Mutations at the Interface Between a Minibinder and Citrate Lyase Holo-[Acyl-Carrier Protein] Synthase

The target is citrate lyase holo-[acyl-carrier protein] synthase from unclassified Candidatus Arthromitus, and the binder is a minibinder of 64 residues.

Target sequence: MIFNFKGKIQSSVFIDNLLAKSEGNILIIRPIYYKEIKKAEISLSILNLIIDKLESLYGNDMTFKMIMSDDDGPITFVVINKDSFSLKHDMSVLEDEDELGMLGVFMVYDKVENRFIKRSEANSDYRVCPICHNEEYINCDINKKHSRDKIVKFLSSKYSEIRKYFFSII

Starting binder sequence: DKDEDADEALKFIEENNIEKFSKSKLRLLLVFIEDSIKAYDDEDDPYPIRLREVKAEVERLIAQ

The predicted pose of the binder on its target:
């Protein structure tokens, strides 16, 4: 069953409800550097593109999707009927190798173990920053290495490239 | 430039037989249409009026 709605709710309450109603594992998605850009308009556009890609990849195994908003901007919840370690590996590959996936942060919550799955548990190396390529994404995030304007410009540029390819405009 | 983006989407829909698009391609088209609509504050602007018309057609095609 696929639930499709938009609204503002507390994320922890929403996770509890998903766990109670769902058979699959939870995928939680934000744009990269979301705490720096918060409610930038590009964030929602990026998440909508990512949801569309996930629908194409997982089809019937994707049983729920919703975009919500909090003080850090939009956040997406998806339920996918797939082993959580395999899912985390898939998401890590998207983050590392996909032109759209590099713009997101994909967090996998294991319903049975009641915890997030780390890249190191899913046969994946640490994530390199998609903007500078010089160090770990988490270090660039924690140390606030990239300004809000730089992050928004990077996301907007990538969005425009994807849009151009879709409309066959160069 | 929101007007250029809207023109681009509207021309794309006019020039292509979107009835033959896969549902995946229609859903992605819908994302771009919705983003174009959001760029406008004035609901009476001719651009979002036309964009909502084509949005409804795309939504109909996805549903069948």

Every structure and every outcome below was computed: each effect was read from how a structure prediction model scored the interface, and no experiment has confirmed any of it.

The first variant carried R27->Y + F32->T, both on the binder's second helix. It was built on the starting design, which served as the first incumbent, meaning the best design so far. R27 formed a salt bridge with the target's E55. F32 sat among the target's helical residues L49, Y159, I162, R163, F166 and F167, touching all six. The variant was expected to be a far weaker binder, and the incumbent stayed. The model could not place the altered binder with any confidence, so there were no new contacts to read. A likely reason is that threonine is too small and too polar to replace a phenylalanine among so many large side chains, while tyrosine cannot supply the charge that paired with E55. The two mutations came together, so their shares cannot be separated here.

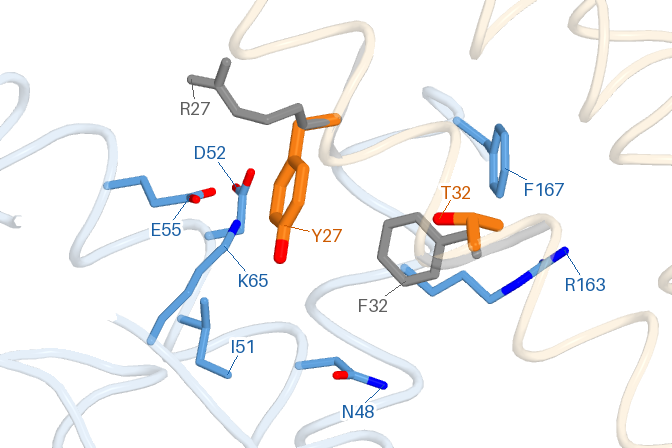
R27->Y and F32->T laid onto the earlier design's pose, with the old side chains in gray, the new ones in orange and target residues including D52, E55, R163 and F167 in blue. Only one of the repeated predictions is pictured each time, with dashes for its possible hydrogen bonds; a bond that most other predictions lack is treated as absent in the text.

The next variant combined D5->E on helix 1 with L29->I on helix 2. D5 held the target's R163 in three ways: a hydrogen bond from its own backbone, a salt bridge and direct packing. L29 lay against the target's F166 and F167. This pair was expected to make a weaker binder, and the incumbent was kept. E5 retained only the backbone hydrogen bond to R163, and I29 touched F166 but no longer F167. New hydrogen bonds to R163, from the backbone of F32 and from S36, did not make up the difference. Glutamate has the same charge as aspartate but is longer, so the loss of the salt bridge was probably a matter of fit. Which mutation cost more is unknown.

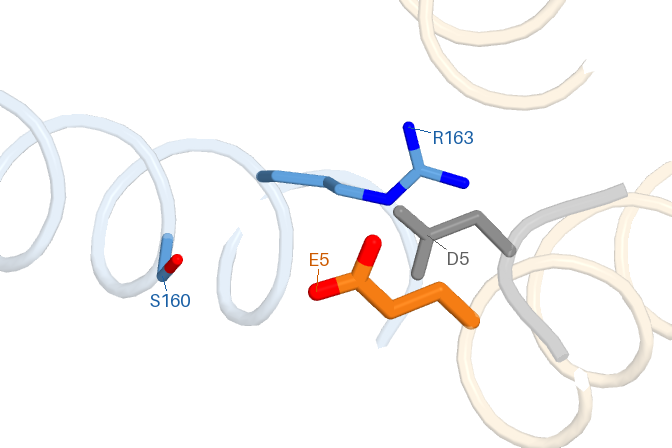
D5->E beside the target's S160 and R163.

E8->Q + F12->V came next, both on helix 1. E8 made a salt bridge with the target's R163 and packed against F167; F12 packed against F166 and F167. The variant was expected to bind about as well as the incumbent, which therefore stayed in place. Q8 kept its contact with F167 and exchanged the salt bridge for a hydrogen bond to R163. V12 gave up F166 but kept F167 and reached I170, in the target's C-terminal loop, where the binder's F21 also gained a contact. Glutamine is polar though uncharged, which may be why the link to R163 survived in a different form.

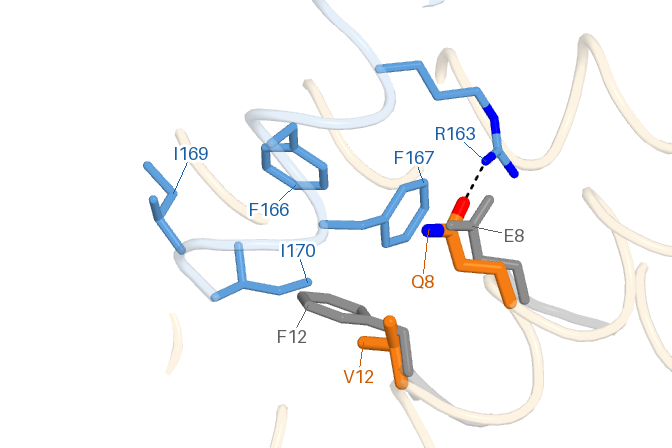
E8->Q and F12->V near the target's R163, F166, F167, I169 and I170.

A single mutation followed, L28->Y on helix 2. L28 packed against the target's D52 and F166. The change was expected to leave binding about the same, and the incumbent remained. Y28 kept both contacts and added L49, while the neighboring R27 came to rest against D52. Against that, the binder's S24 lost its hydrogen bond to the target's S56. The larger aromatic ring evidently fit at this spot, and its extra contact may simply have been offset by the loss at S24.

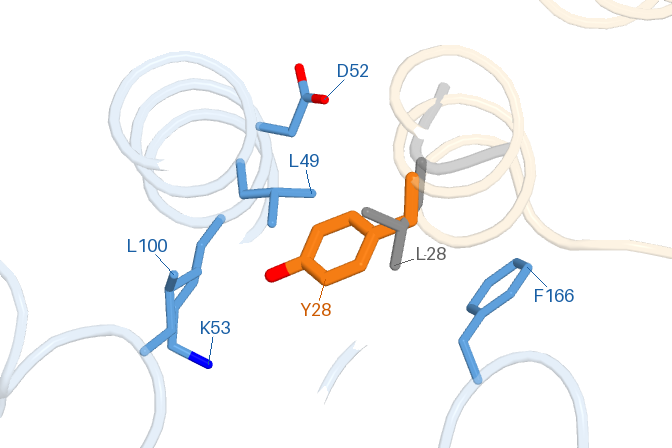
L28->Y near the target's L49, D52, K53, L100 and F166.

F12->Y + F32->L then tested one phenylalanine on each helix. F12 packed against the target's F166 and F167, and F32 occupied the cluster of L49, Y159, I162, R163, F166 and F167. The variant was expected to be a far weaker binder, and the incumbent was retained. Once more the model offered no pose reliable enough to describe. Leucine is greasy but smaller than phenylalanine and lacks its ring, so it may have filled the cluster poorly; the pairing leaves the role of Y12 open.

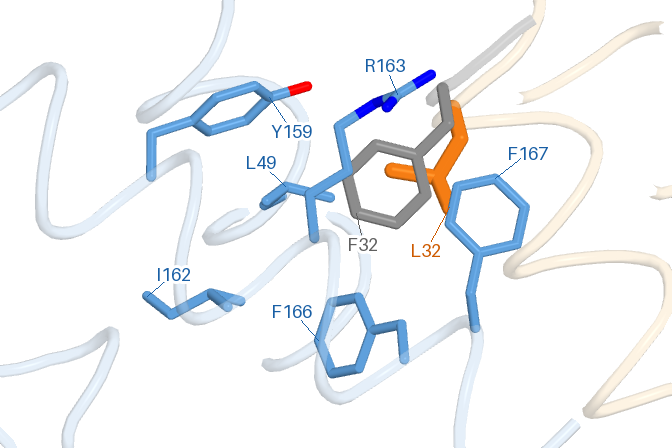
F32->L near the target's L49, Y159, I162, R163, F166 and F167.

The next variant changed K38->R, toward the end of helix 2. K38 came only marginally near the target's L44 and N48. The variant was expected to be a stronger binder and became the new incumbent. R38 now packed against L44. Nearby, D35 settled against the target's S45, and a hydrogen bond to S56 passed from S24 to R27. Arginine keeps lysine's positive charge but has a bulkier end, which probably helped it cover L44.

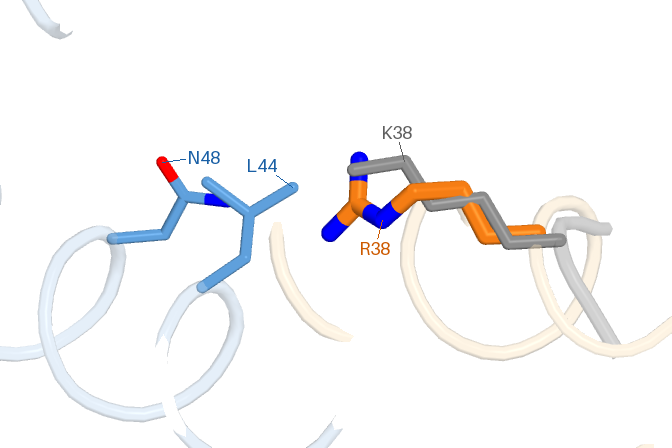
K38->R near the target's L44 and N48.

On that incumbent, F12->Y was tried alone. F12 by now touched the target's F166, F167 and I170. This variant was expected to be a stronger binder, and it was carried forward. Y12 still packed against F166 and F167, and its side chain formed a hydrogen bond to the backbone of I169, in the target's terminal loop. The gain came despite the loss of three contacts elsewhere: K25 with I170, R27 with S56, and F32 with I162. Tyrosine offers the same aromatic ring as phenylalanine plus a hydroxyl, and that hydroxyl probably accounts for the benefit.

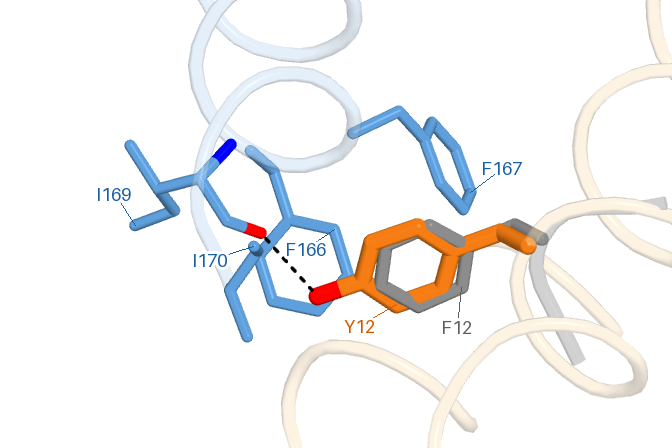
F12->Y near the target's F166, F167, I169 and I170.

R38->V returned to the end of helix 2, where R38 packed against the target's L44. The variant was expected to be a far weaker binder, so the incumbent stood. V38 had no lasting contact with the target, and V31 lost its hold on L49. A salt bridge from R27 to E55 and a hydrogen bond from D35 to S45 both appeared, yet did not rescue the design. Valine is short and uncharged, and was probably unable to reach what arginine had covered.

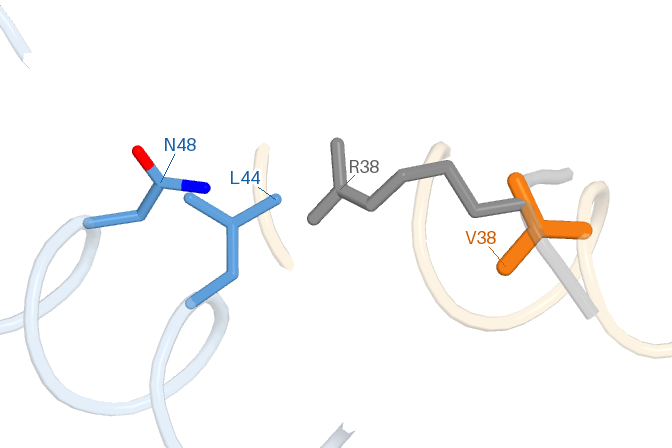
R38->V near the target's L44 and N48.

R27->F was next, in the middle of helix 2. In the incumbent, R27 only grazed the target's D52 and E55. The variant was expected to be a far weaker binder and was set aside. F27 came slightly near D52 alone, and the whole binder shifted in its pose. Two acidic residues make a poor setting for a nonpolar ring, which may explain part of the result, but contacts this slight do not fully account for so large a drop.

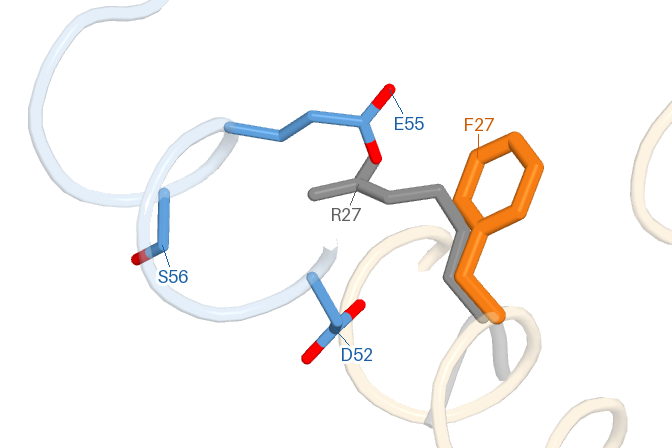
R27->F near the target's D52, E55 and S56.

L29->V removed a little bulk from helix 2. L29 packed against the target's F166 and F167. The variant was expected to be a far weaker binder, and the incumbent held its place. No dependable pose came out of the model. Valine is as nonpolar as leucine but smaller, so the likeliest fault is size: it may have left the two phenylalanines poorly covered.

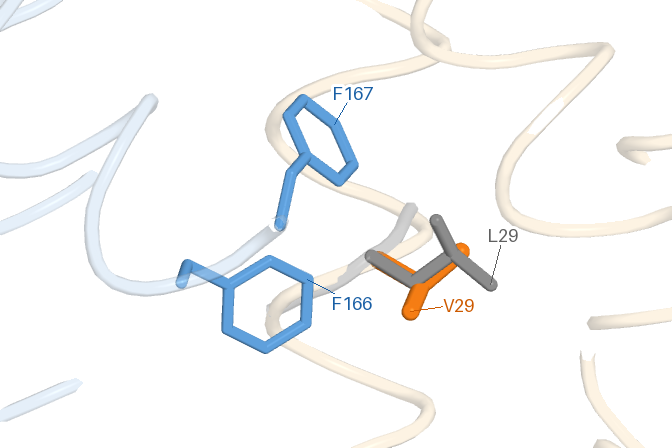
L29->V near the target's F166 and F167.

Two adjacent residues of helix 2 were changed together in D35->N + S36->D. D35 packed against the target's S45 and formed a hydrogen bond to Y159, while S36 hardly met R163. The variant was expected to be a stronger binder and became the incumbent. N35 formed hydrogen bonds to N48, to Y159 and to the backbone of S45, and packed against S45 and Y159. D36 formed a salt bridge with R163. F32 regained I162, while Y12 lost F166. An uncharged amide suits polar neighbors, and an acid suits an arginine, so both changes are plausible contributors, though neither was tested alone.

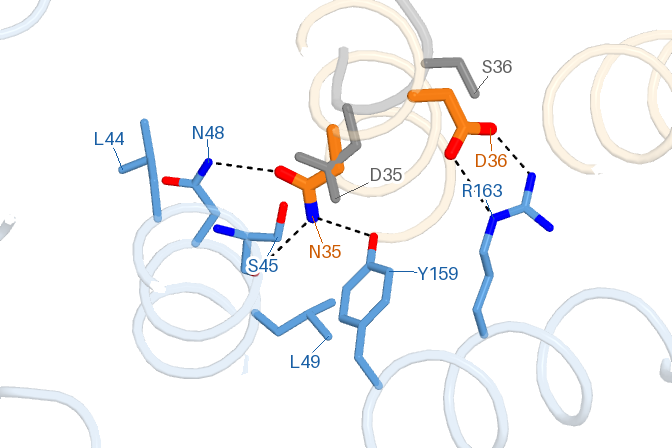
D35->N and S36->D near the target's L44, S45, N48, L49, Y159 and R163.

N16->Q altered the loop between the binder's helices. N16 made only glancing contact with the target's I170. The variant was expected to bind about as well as the incumbent, which was kept. Q16 met I170 just as lightly. The two side chains carry the same amide and differ only in length, so little change is unsurprising at the margin of the interface.

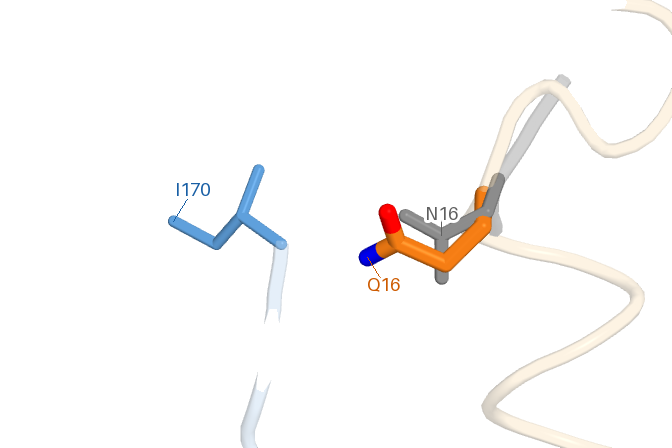
N16->Q near the target's I170.

R38->K put back the residue found in the starting design. R38 now packed against the target's L44 and also formed a hydrogen bond to S45. The variant was expected to be a far weaker binder, and the incumbent stayed. K38 kept no steady contact with the target. Since the positive charge was unchanged, charge alone was evidently not enough; arginine's larger, more versatile end group probably mattered.

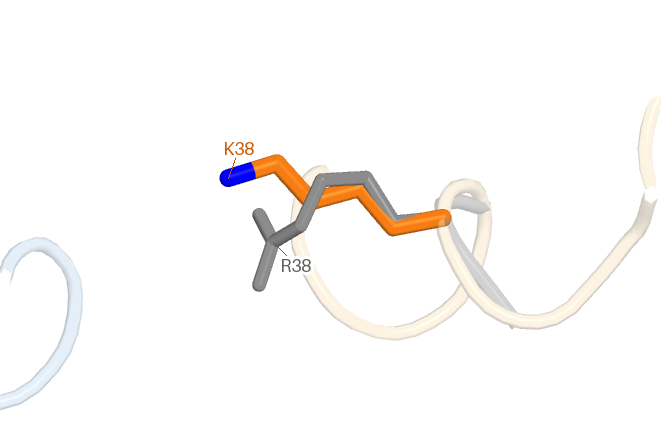
R38->K, with the old binder laid onto the new pose and no target residue close enough to be drawn.

K25->V addressed the start of helix 2. K25 packed against the target's F166, and its side chain formed a hydrogen bond to the backbone of I170. The variant was expected to be a far weaker binder and was not adopted. V25 packed against both F166 and I170, and F21 also gained I170. However, the hydrogen bond from position 25 was gone, as were Y12's hydrogen bond to the backbone of I169 and E8's contact with F167. Valine cannot form a side-chain hydrogen bond, and added greasy contact seems not to have compensated.

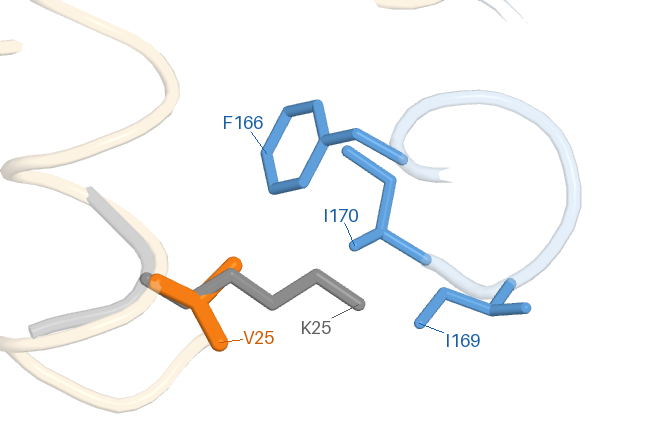
K25->V near the target's F166, I169 and I170.

E8->R + D36->S changed one acidic residue on each helix. Both E8 and D36 formed salt bridges with the target's R163, and E8 also packed against F167. The variant was expected to be a far weaker binder, and the incumbent remained. The model settled on no credible pose. An arginine at position 8 would bring positive charge toward R163, and serine has no charge to offer it, so the loss of charge pairing is a reasonable suspect. The two effects cannot be divided.

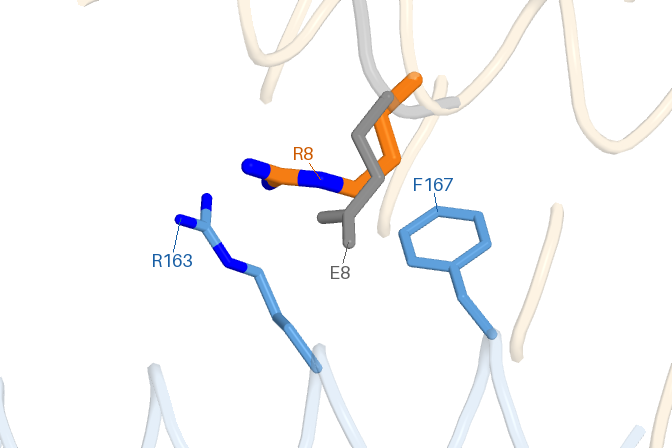
E8->R near the target's R163 and F167.

K25->E reversed the charge at position 25, where K25 packed against the target's F166 and its side chain held the backbone of I170. The variant was expected to be a far weaker binder, and the incumbent was unchanged. E25 merely brushed F166, and Y12 again lost its hydrogen bond to the backbone of I169. Glutamate, unlike lysine, carries a negative charge, which probably left it unable to replace lysine's bond to the loop.

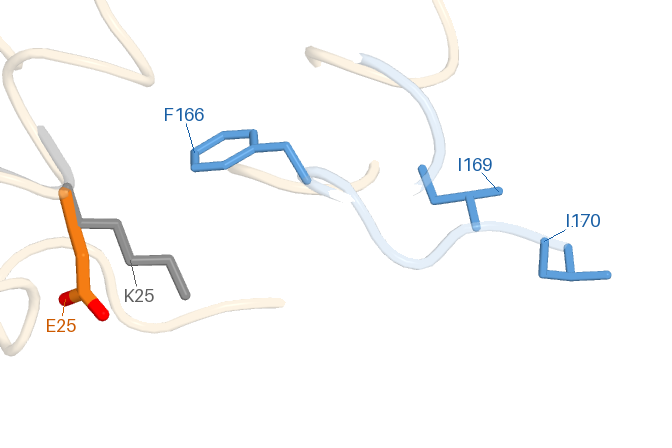
K25->E near the target's F166, I169 and I170.

The overall best design was therefore the one carrying K38->R, F12->Y and D35->N + S36->D. It was expected to be a far stronger binder than the starting design, and its interface was modelled with confidence.

Final binder sequence: DKDEDADEALKYIEENNIEKFSKSKLRLLLVFIENDIRAYDDEDDPYPIRLREVKAEVERLIAQ

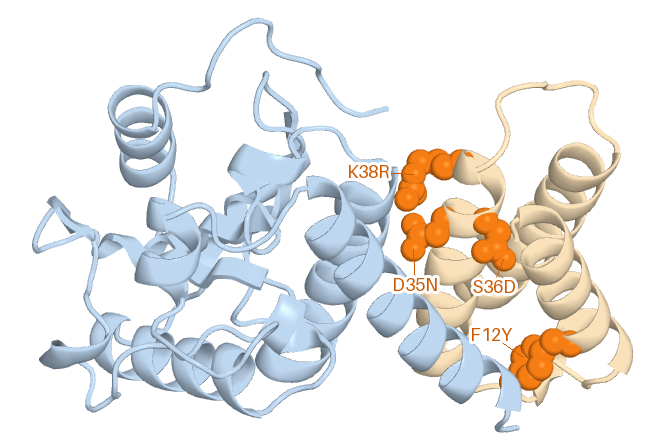
The whole final complex, with the target in pale blue, the binder in pale orange and the side chains that differ from the start as orange spheres.

Taken together, the predictions favor a binder that lays two helices against the target's F166 and F167, surrounds R163 with acids and reaches the nearby loop with polar groups. At the center, position 32 appears to want phenylalanine; threonine and leucine both failed there, though only in pairs. Position 29 favors leucine: valine failed alone, and isoleucine belonged to a weaker pair. Position 28 accepts leucine or tyrosine.

Around R163, the predictions favor aspartate at positions 5 and 36 and glutamate at position 8, with some doubt because each was changed only alongside another residue. Glutamine at 8 was tolerated in its pair, while arginine there is best avoided.

Near the loop, tyrosine at position 12 and lysine at position 25 can both bond to the target's backbone, and neither a nonpolar nor an acidic residue replaced that lysine. Along the edge formed by L44, S45 and N48, arginine is favored at position 38 over lysine or valine, and asparagine at 35 did well together with aspartate at 36. Position 27 is best left as arginine, although its contacts only partly explain why. What to avoid, then, is shrinking the side chains that cover the phenylalanines, placing positive charge beside R163, and giving up polar contacts for greasy ones at the loop.